# Mutating a nanobody against a MarR family regulator

The target is a bacterial MarR family EPS-associated transcriptional regulator, or possibly one domain of it.

Target sequence: MDEHHLKLLRELTKEPGISQRELARRLGISLGKVNYLLKALINKGYVKIKRFKNSNNKLAYMYILTPRGISQKLELTYKFLKRKSEEYERLKREIEELKNDLET

Starting nanobody, numbered sequentially rather than by an antibody scheme: QVQLQESGGGLVQPGGSLRLSCAASGFTFSDYDMSWVRQAPGEGREWVSYISAGGDITYYARSVKGRFTIARDNVKNTLYLLMDSLKSDDTAVYYCARLVDYDGPPGERDHWGQGTQVTVSS

All structures and binding outcomes here are computed predictions, not laboratory measurements.

1. With p.Ser52Leu in place, predicted binding rises. Ser52, in the binder's CDR2 loop, has no stable contact, whereas leucine reaches target Pro67, a nonpolar pairing that plausibly helps. The binder also shifts: its Trp47 meets target Phe52, its Tyr50 meets target Lys50, and its Arg62 forms a salt bridge with target Glu15. Meanwhile, binder Asp33 leaves target Lys50, and binder Ala97 leaves target Phe52. This variant becomes the running best.

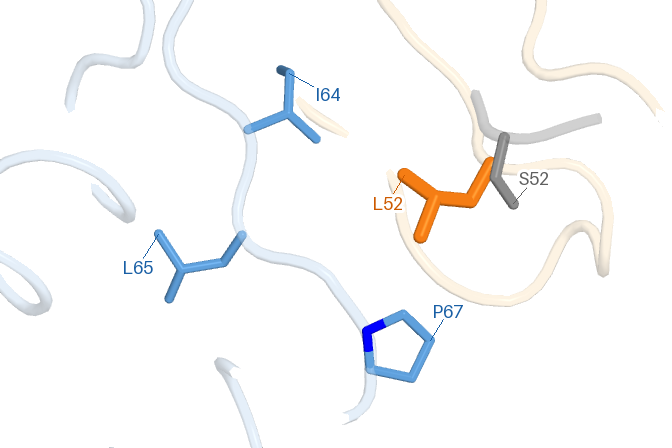
The p.Ser52Leu site beside target Ile64, Leu65 and Pro67, with the old side chain gray, the new one orange and target residues blue. Throughout, dashed lines are the polar contacts of just the one model drawn; the text counts only contacts that most of the models share.

2. With p.Tyr59Ser, the modelled association with the target seems to deteriorate. In CDR2, Tyr59 rests against target Pro16 and Ile64 and hydrogen-bonds to the backbone of target Leu65. Serine keeps a hydroxyl but only grazes target Thr13. The binder shifts, and its Tyr50 takes over the backbone bond, apparently without making up for the missing ring. The running best keeps Tyr59.

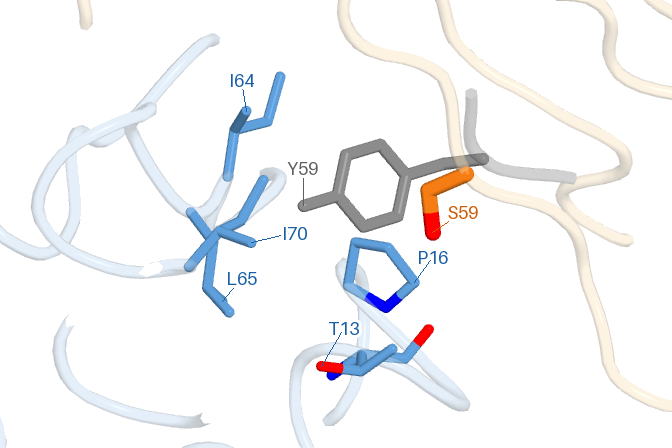
The p.Tyr59Ser site with target Thr13, Pro16, Ile64 and Leu65.

3. The mutation is p.Gly55Ser, and the binder's predicted hold is neither tighter nor looser. Neither residue at this CDR2 position makes a lasting target contact. Binder Asp33 regains its salt bridge with target Lys50, to no evident benefit, and the running best stands.

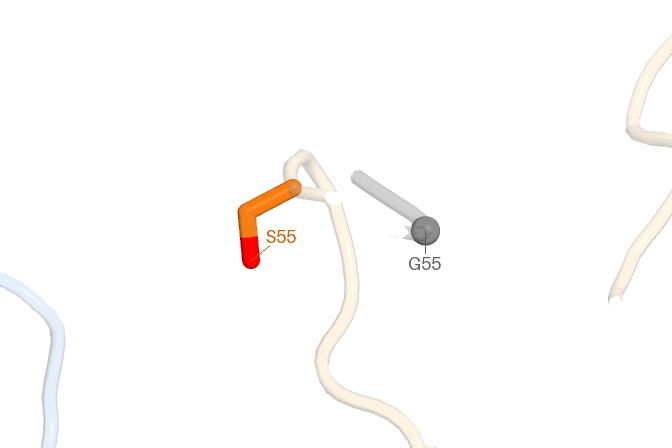
The p.Gly55Ser site, with the old binder laid onto the new pose and no target residue close enough to draw.

4. For p.Gly107Asn, the computed effect on binding is neutral. This position lies in CDR3, but neither glycine nor asparagine engages the target. A backbone hydrogen bond appears between binder Val100 and target Arg51 without moving the outcome, so Gly107 stays.

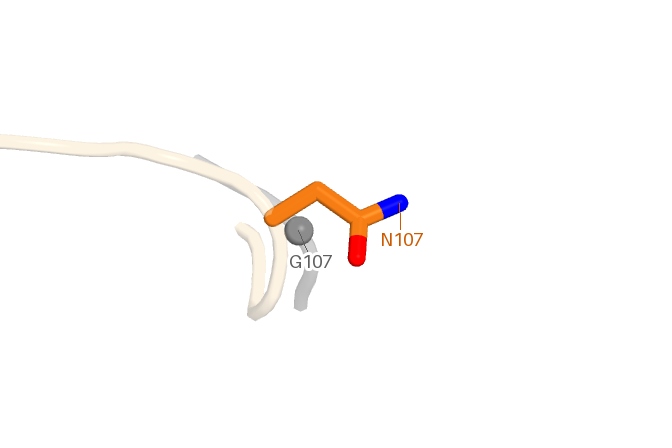
The p.Gly107Asn site, with no target residue close enough to draw.

5. All told, the p.Val100Ala variant is predicted to bind much like the running best. Valine and alanine at this CDR3 position both just brush target Ile49, Lys50 and Arg51, suggesting that valine's branches contribute little. The mutation is not kept.

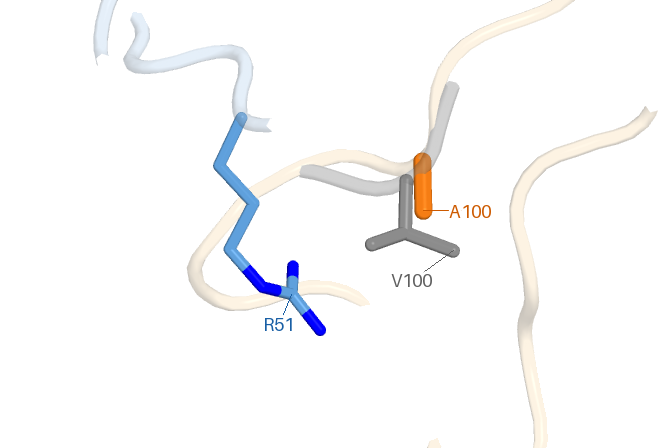
The p.Val100Ala site beside target Arg51.

6. With p.Arg109Glu in place, predicted binding stays level. Reversing a charge is chemically drastic, but neither side chain at this CDR3 position has a steady partner on the target. Binder Lys65 loses its hydrogen bond to the backbone of target Lys14 at no apparent cost. Arg109 remains.

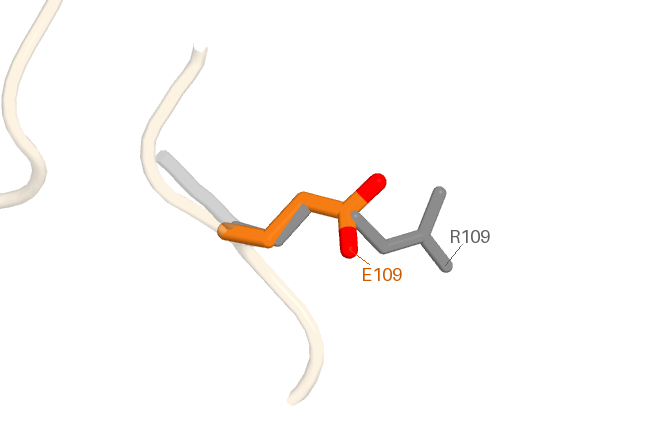
The p.Arg109Glu site, with no target residue in drawing range.

7. With p.Asp101Asn, the modelled association seems to hold. Asp101 in CDR3 forms a salt bridge with target Lys50, while the similarly sized, uncharged asparagine hydrogen-bonds to that lysine and lies against it. A neutral polar partner therefore appears sufficient here. The running best keeps the aspartate.

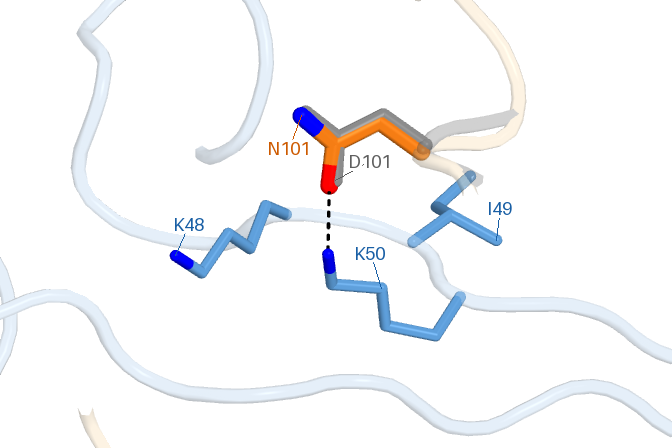
The p.Asp101Asn site with target Lys48, Ile49 and Lys50.

8. The mutation is p.Leu99Asp, and the predicted hold on the target is far looser. Leu99 in CDR3 sits against target Phe52 and makes a backbone hydrogen bond to target Lys50. The aspartate variant cannot be placed reliably on the target, so its contacts are unknown. A likely explanation is that a carboxylate is costly to strip of water and cannot replace leucine against an aromatic ring. The mutation is dropped.

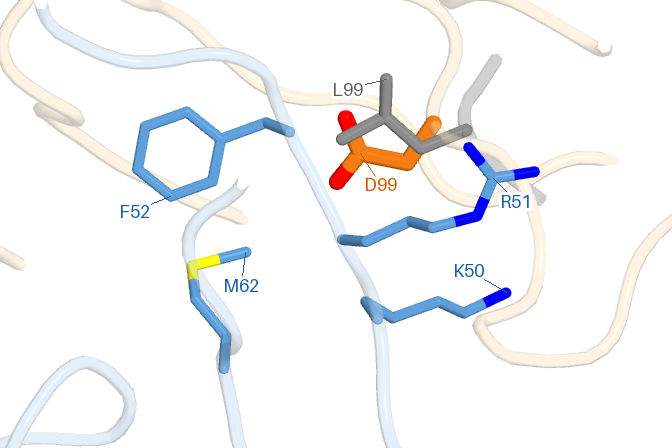
The p.Leu99Asp site with target Lys50, Arg51, Phe52 and Met62.

9. For p.Tyr59Val, the computed effect on binding is strongly unfavorable. No dependable arrangement of the complex emerges. Valine is hydrophobic, but it probably cannot span target Pro16 and Ile64 as tyrosine does, and it has no hydroxyl for the backbone of target Leu65. Why it fares worse than serine is not clear from the contacts. Tyr59 stays.

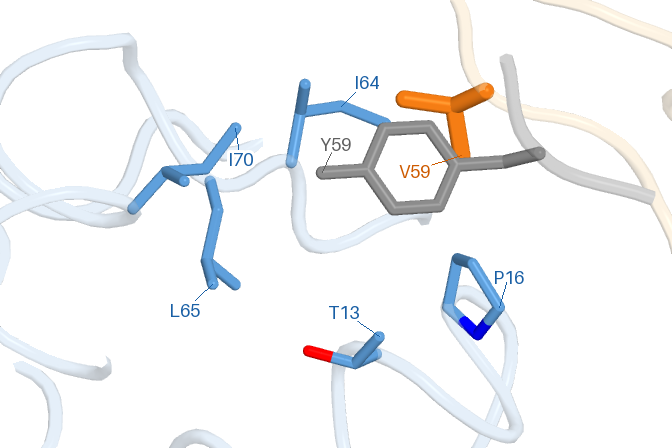
The p.Tyr59Val site with target Thr13, Pro16, Ile64 and Leu65.

10. Overall, the p.Asp56Gly variant is expected to bind about as well as the running best. Removing this CDR2 side chain takes away a charge and allows more backbone freedom, but neither residue holds a contact with the target. The mutation is not carried forward.

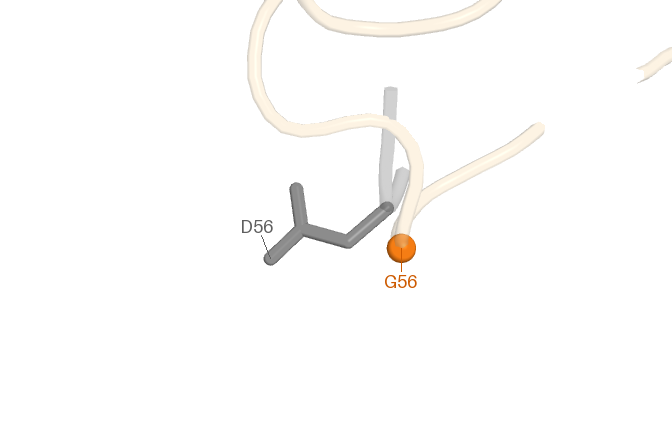
The p.Asp56Gly site, with no target residue near enough to show.

11. With p.Leu52Glu in place, predicted binding falls. Leucine lies against target Pro67, whereas glutamate finds no stable partner, as with the original serine. Binder Tyr59 also loses its bond to the backbone of target Leu65, and binder Trp47 leaves target Phe52. Together with step 1, this suggests that the patch suits a nonpolar side chain better than a polar or charged one. Leu52 is retained.

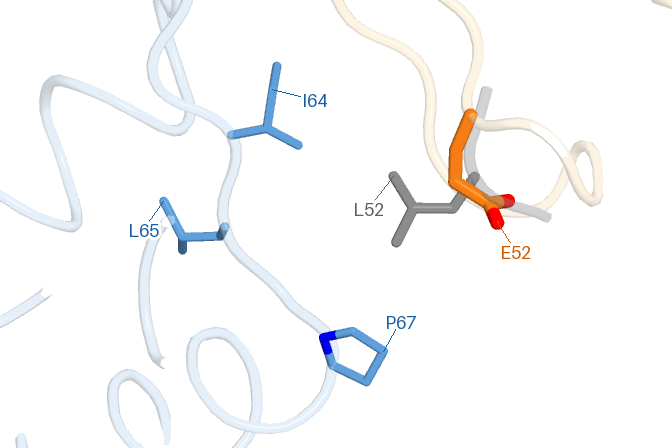
The p.Leu52Glu site with target Ile64, Leu65 and Pro67.

12. With p.Arg109Gln, the modelled association seems unchanged. Glutamine, like arginine, makes no persistent contact. Positive, negative and neutral residues now give similar outcomes here, as expected of a side chain outside the interface. The running best stands.

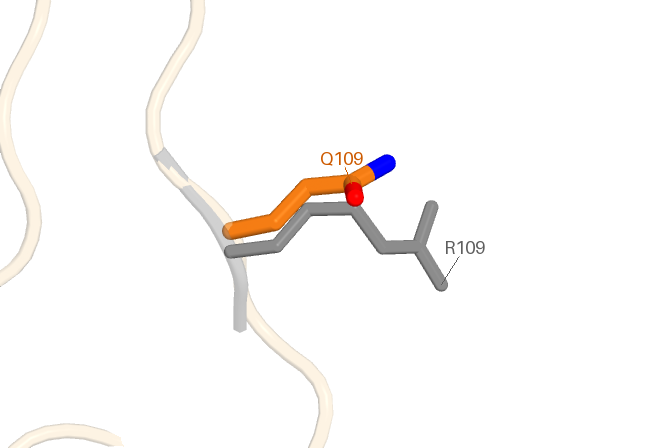
The p.Arg109Gln site, with no target residue in drawing range.

13. The mutation is p.Tyr59Lys, and the binder's predicted hold is looser. Lysine leans on target Thr13 in place of tyrosine's contacts with target Pro16, Ile64 and Leu65. The binder shifts, taking its Leu52 off target Pro67. Its Arg98 gains a backbone bond to target Lys53, but their positive charges also come close. Length alone seems no substitute for a ring tipped with a hydroxyl, and Tyr59 is kept.

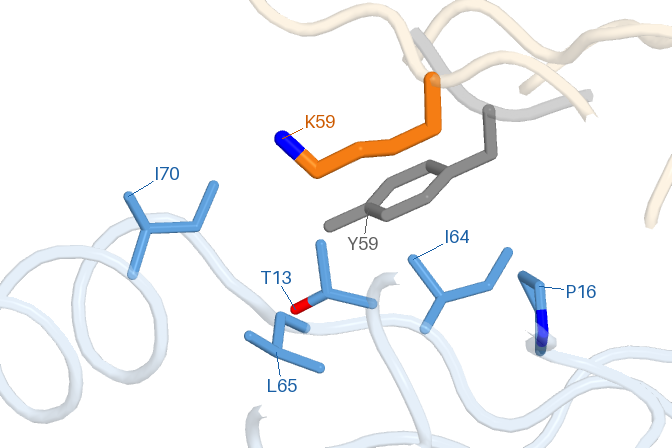
The p.Tyr59Lys site with target Thr13, Pro16, Ile64 and Leu65.

14. For p.Val100Pro, the computed effect on binding is neutral. Where valine only skims the surface, proline rests on target Arg51 and accepts a backbone hydrogen bond from it. However, binder Tyr102 stops packing against that arginine, and binder Val37 loses target Phe52. The gains and losses may cancel, and Val100 remains.

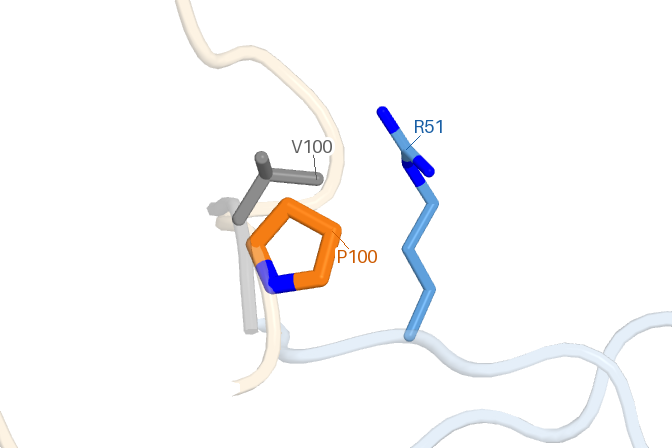
The p.Val100Pro site beside target Arg51.

15. All told, the p.Tyr50Val variant is predicted to bind the target more strongly. Tyr50 in CDR2 presses against target Lys50 and Ile64, which valine hardly reaches. Binder Asp33 recovers its packing and salt bridge with target Lys50, while binder Leu52 comes off target Pro67. Removing the ring may give the lysine room to settle against Asp33. That bridge also returns in steps 2, 3, 11 and 13 without a benefit, however, so it cannot be the whole explanation. This variant, which still carries Leu52, becomes the running best.

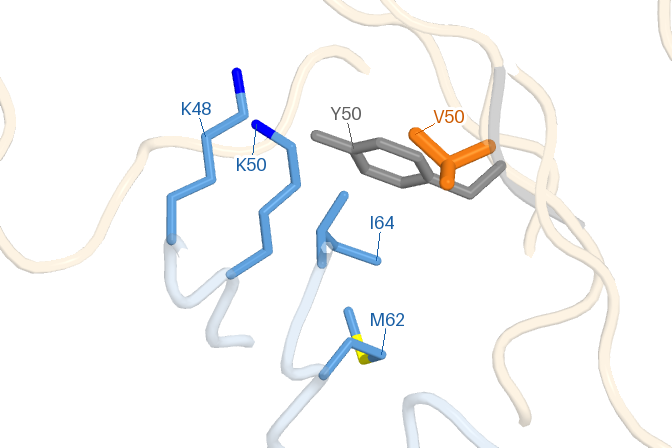
The p.Tyr50Val site with target Lys48, Lys50, Met62 and Ile64.

16. With p.Ser30Tyr in place, predicted binding stays level with the new running best. Serine at this CDR1 position has no steady target contact, and even the much larger tyrosine finds none. As in step 6, binder Lys65 loses its bond to the backbone of target Lys14 without an evident penalty. Ser30 stays.

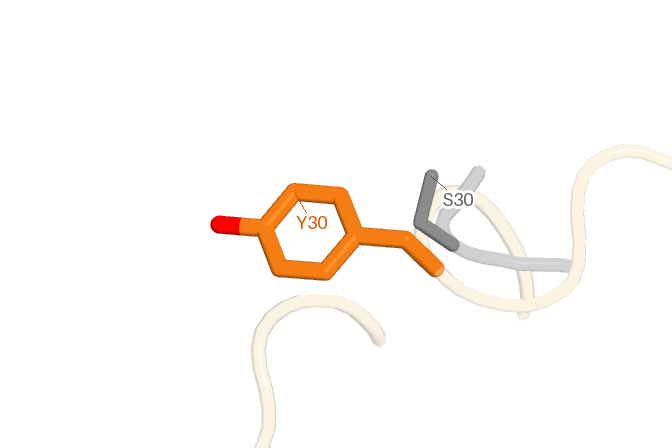
The p.Ser30Tyr site, with no target residue near enough to show.

17. With p.Asp101Trp, the modelled association seems to weaken. Tryptophan trades aspartate's salt bridge for packing across target Lys48, Ile49, Lys50, Met62 and Ile64. Binder Asp33 also loses its bridge to target Lys50, although binder Asp110 gains one, and binder Arg45 loses a backbone bond with target Asn54. Since asparagine is tolerated in step 7, lost charge alone is an unlikely cause. More plausibly, the bulky ring disrupts the polar contacts around target Lys50. The mutation is dropped.

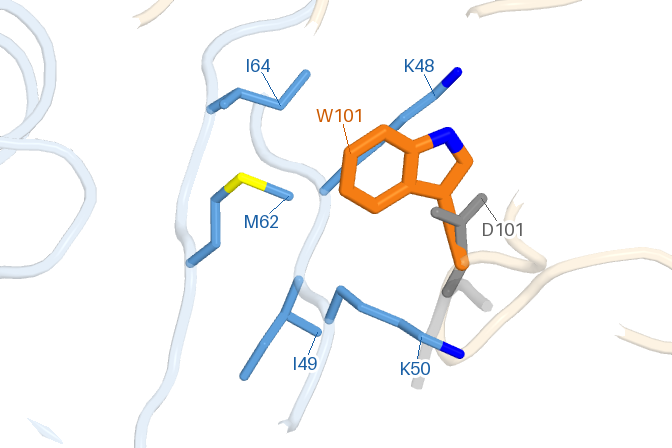
The p.Asp101Trp site with target Lys48, Ile49, Lys50, Met62 and Ile64.

The best design overall is p.Tyr50Val/p.Ser52Leu. It is predicted to bind far better than the starting nanobody, with moderate confidence in the modelled interface.

Final sequence: QVQLQESGGGLVQPGGSLRLSCAASGFTFSDYDMSWVRQAPGEGREWVSVILAGGDITYYARSVKGRFTIARDNVKNTLYLLMDSLKSDDTAVYYCARLVDYDGPPGERDHWGQGTQVTVSS

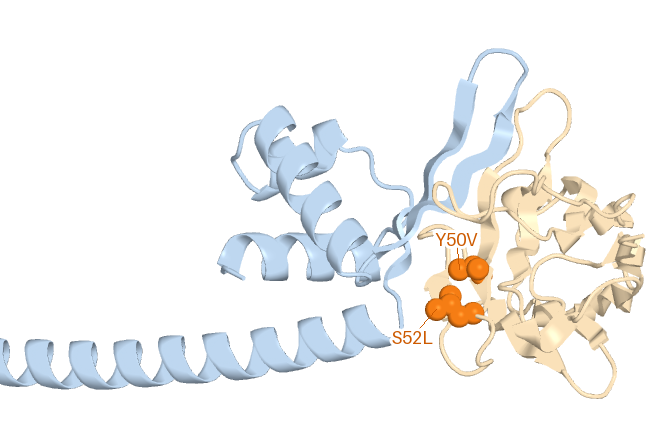
The whole final complex, with the target pale blue, the binder pale orange and the side chains of p.Tyr50Val/p.Ser52Leu as orange spheres.

Against this target, the predictions favor nonpolar cover for two surfaces. Target Phe52 is surrounded by binder Leu99 and the framework residues Val37, Arg45, Trp47 and Trp112, though only Leu99 is tested by mutation. Target Pro16, Ile64, Leu65, Pro67 and Ile70 receive CDR2. There, binder position 59 does best with tyrosine, which combines packing with a hydrogen bond to the target backbone. Binder position 52 favors leucine, which ends up against target Ile64, while the untested binder Ile57 covers target Pro67 and Ile70.

Around target Lys48 and Lys50, the predictions favor compact side chains: valine at binder position 50 and a small polar residue, aspartate or asparagine, at 101. Binder Asp33 bridges both lysines in the final model, and binder Tyr102 pairs its backbone with that of target Ile49.

The predictions argue against acidic residues at binder positions 52 and 99, against serine, valine or lysine at 59, and against large aromatic rings at 50 and 101, even though those rings touch more of the target. The mutations tried at binder positions 30, 55, 56, 100, 107 and 109 leave predicted binding about where it is.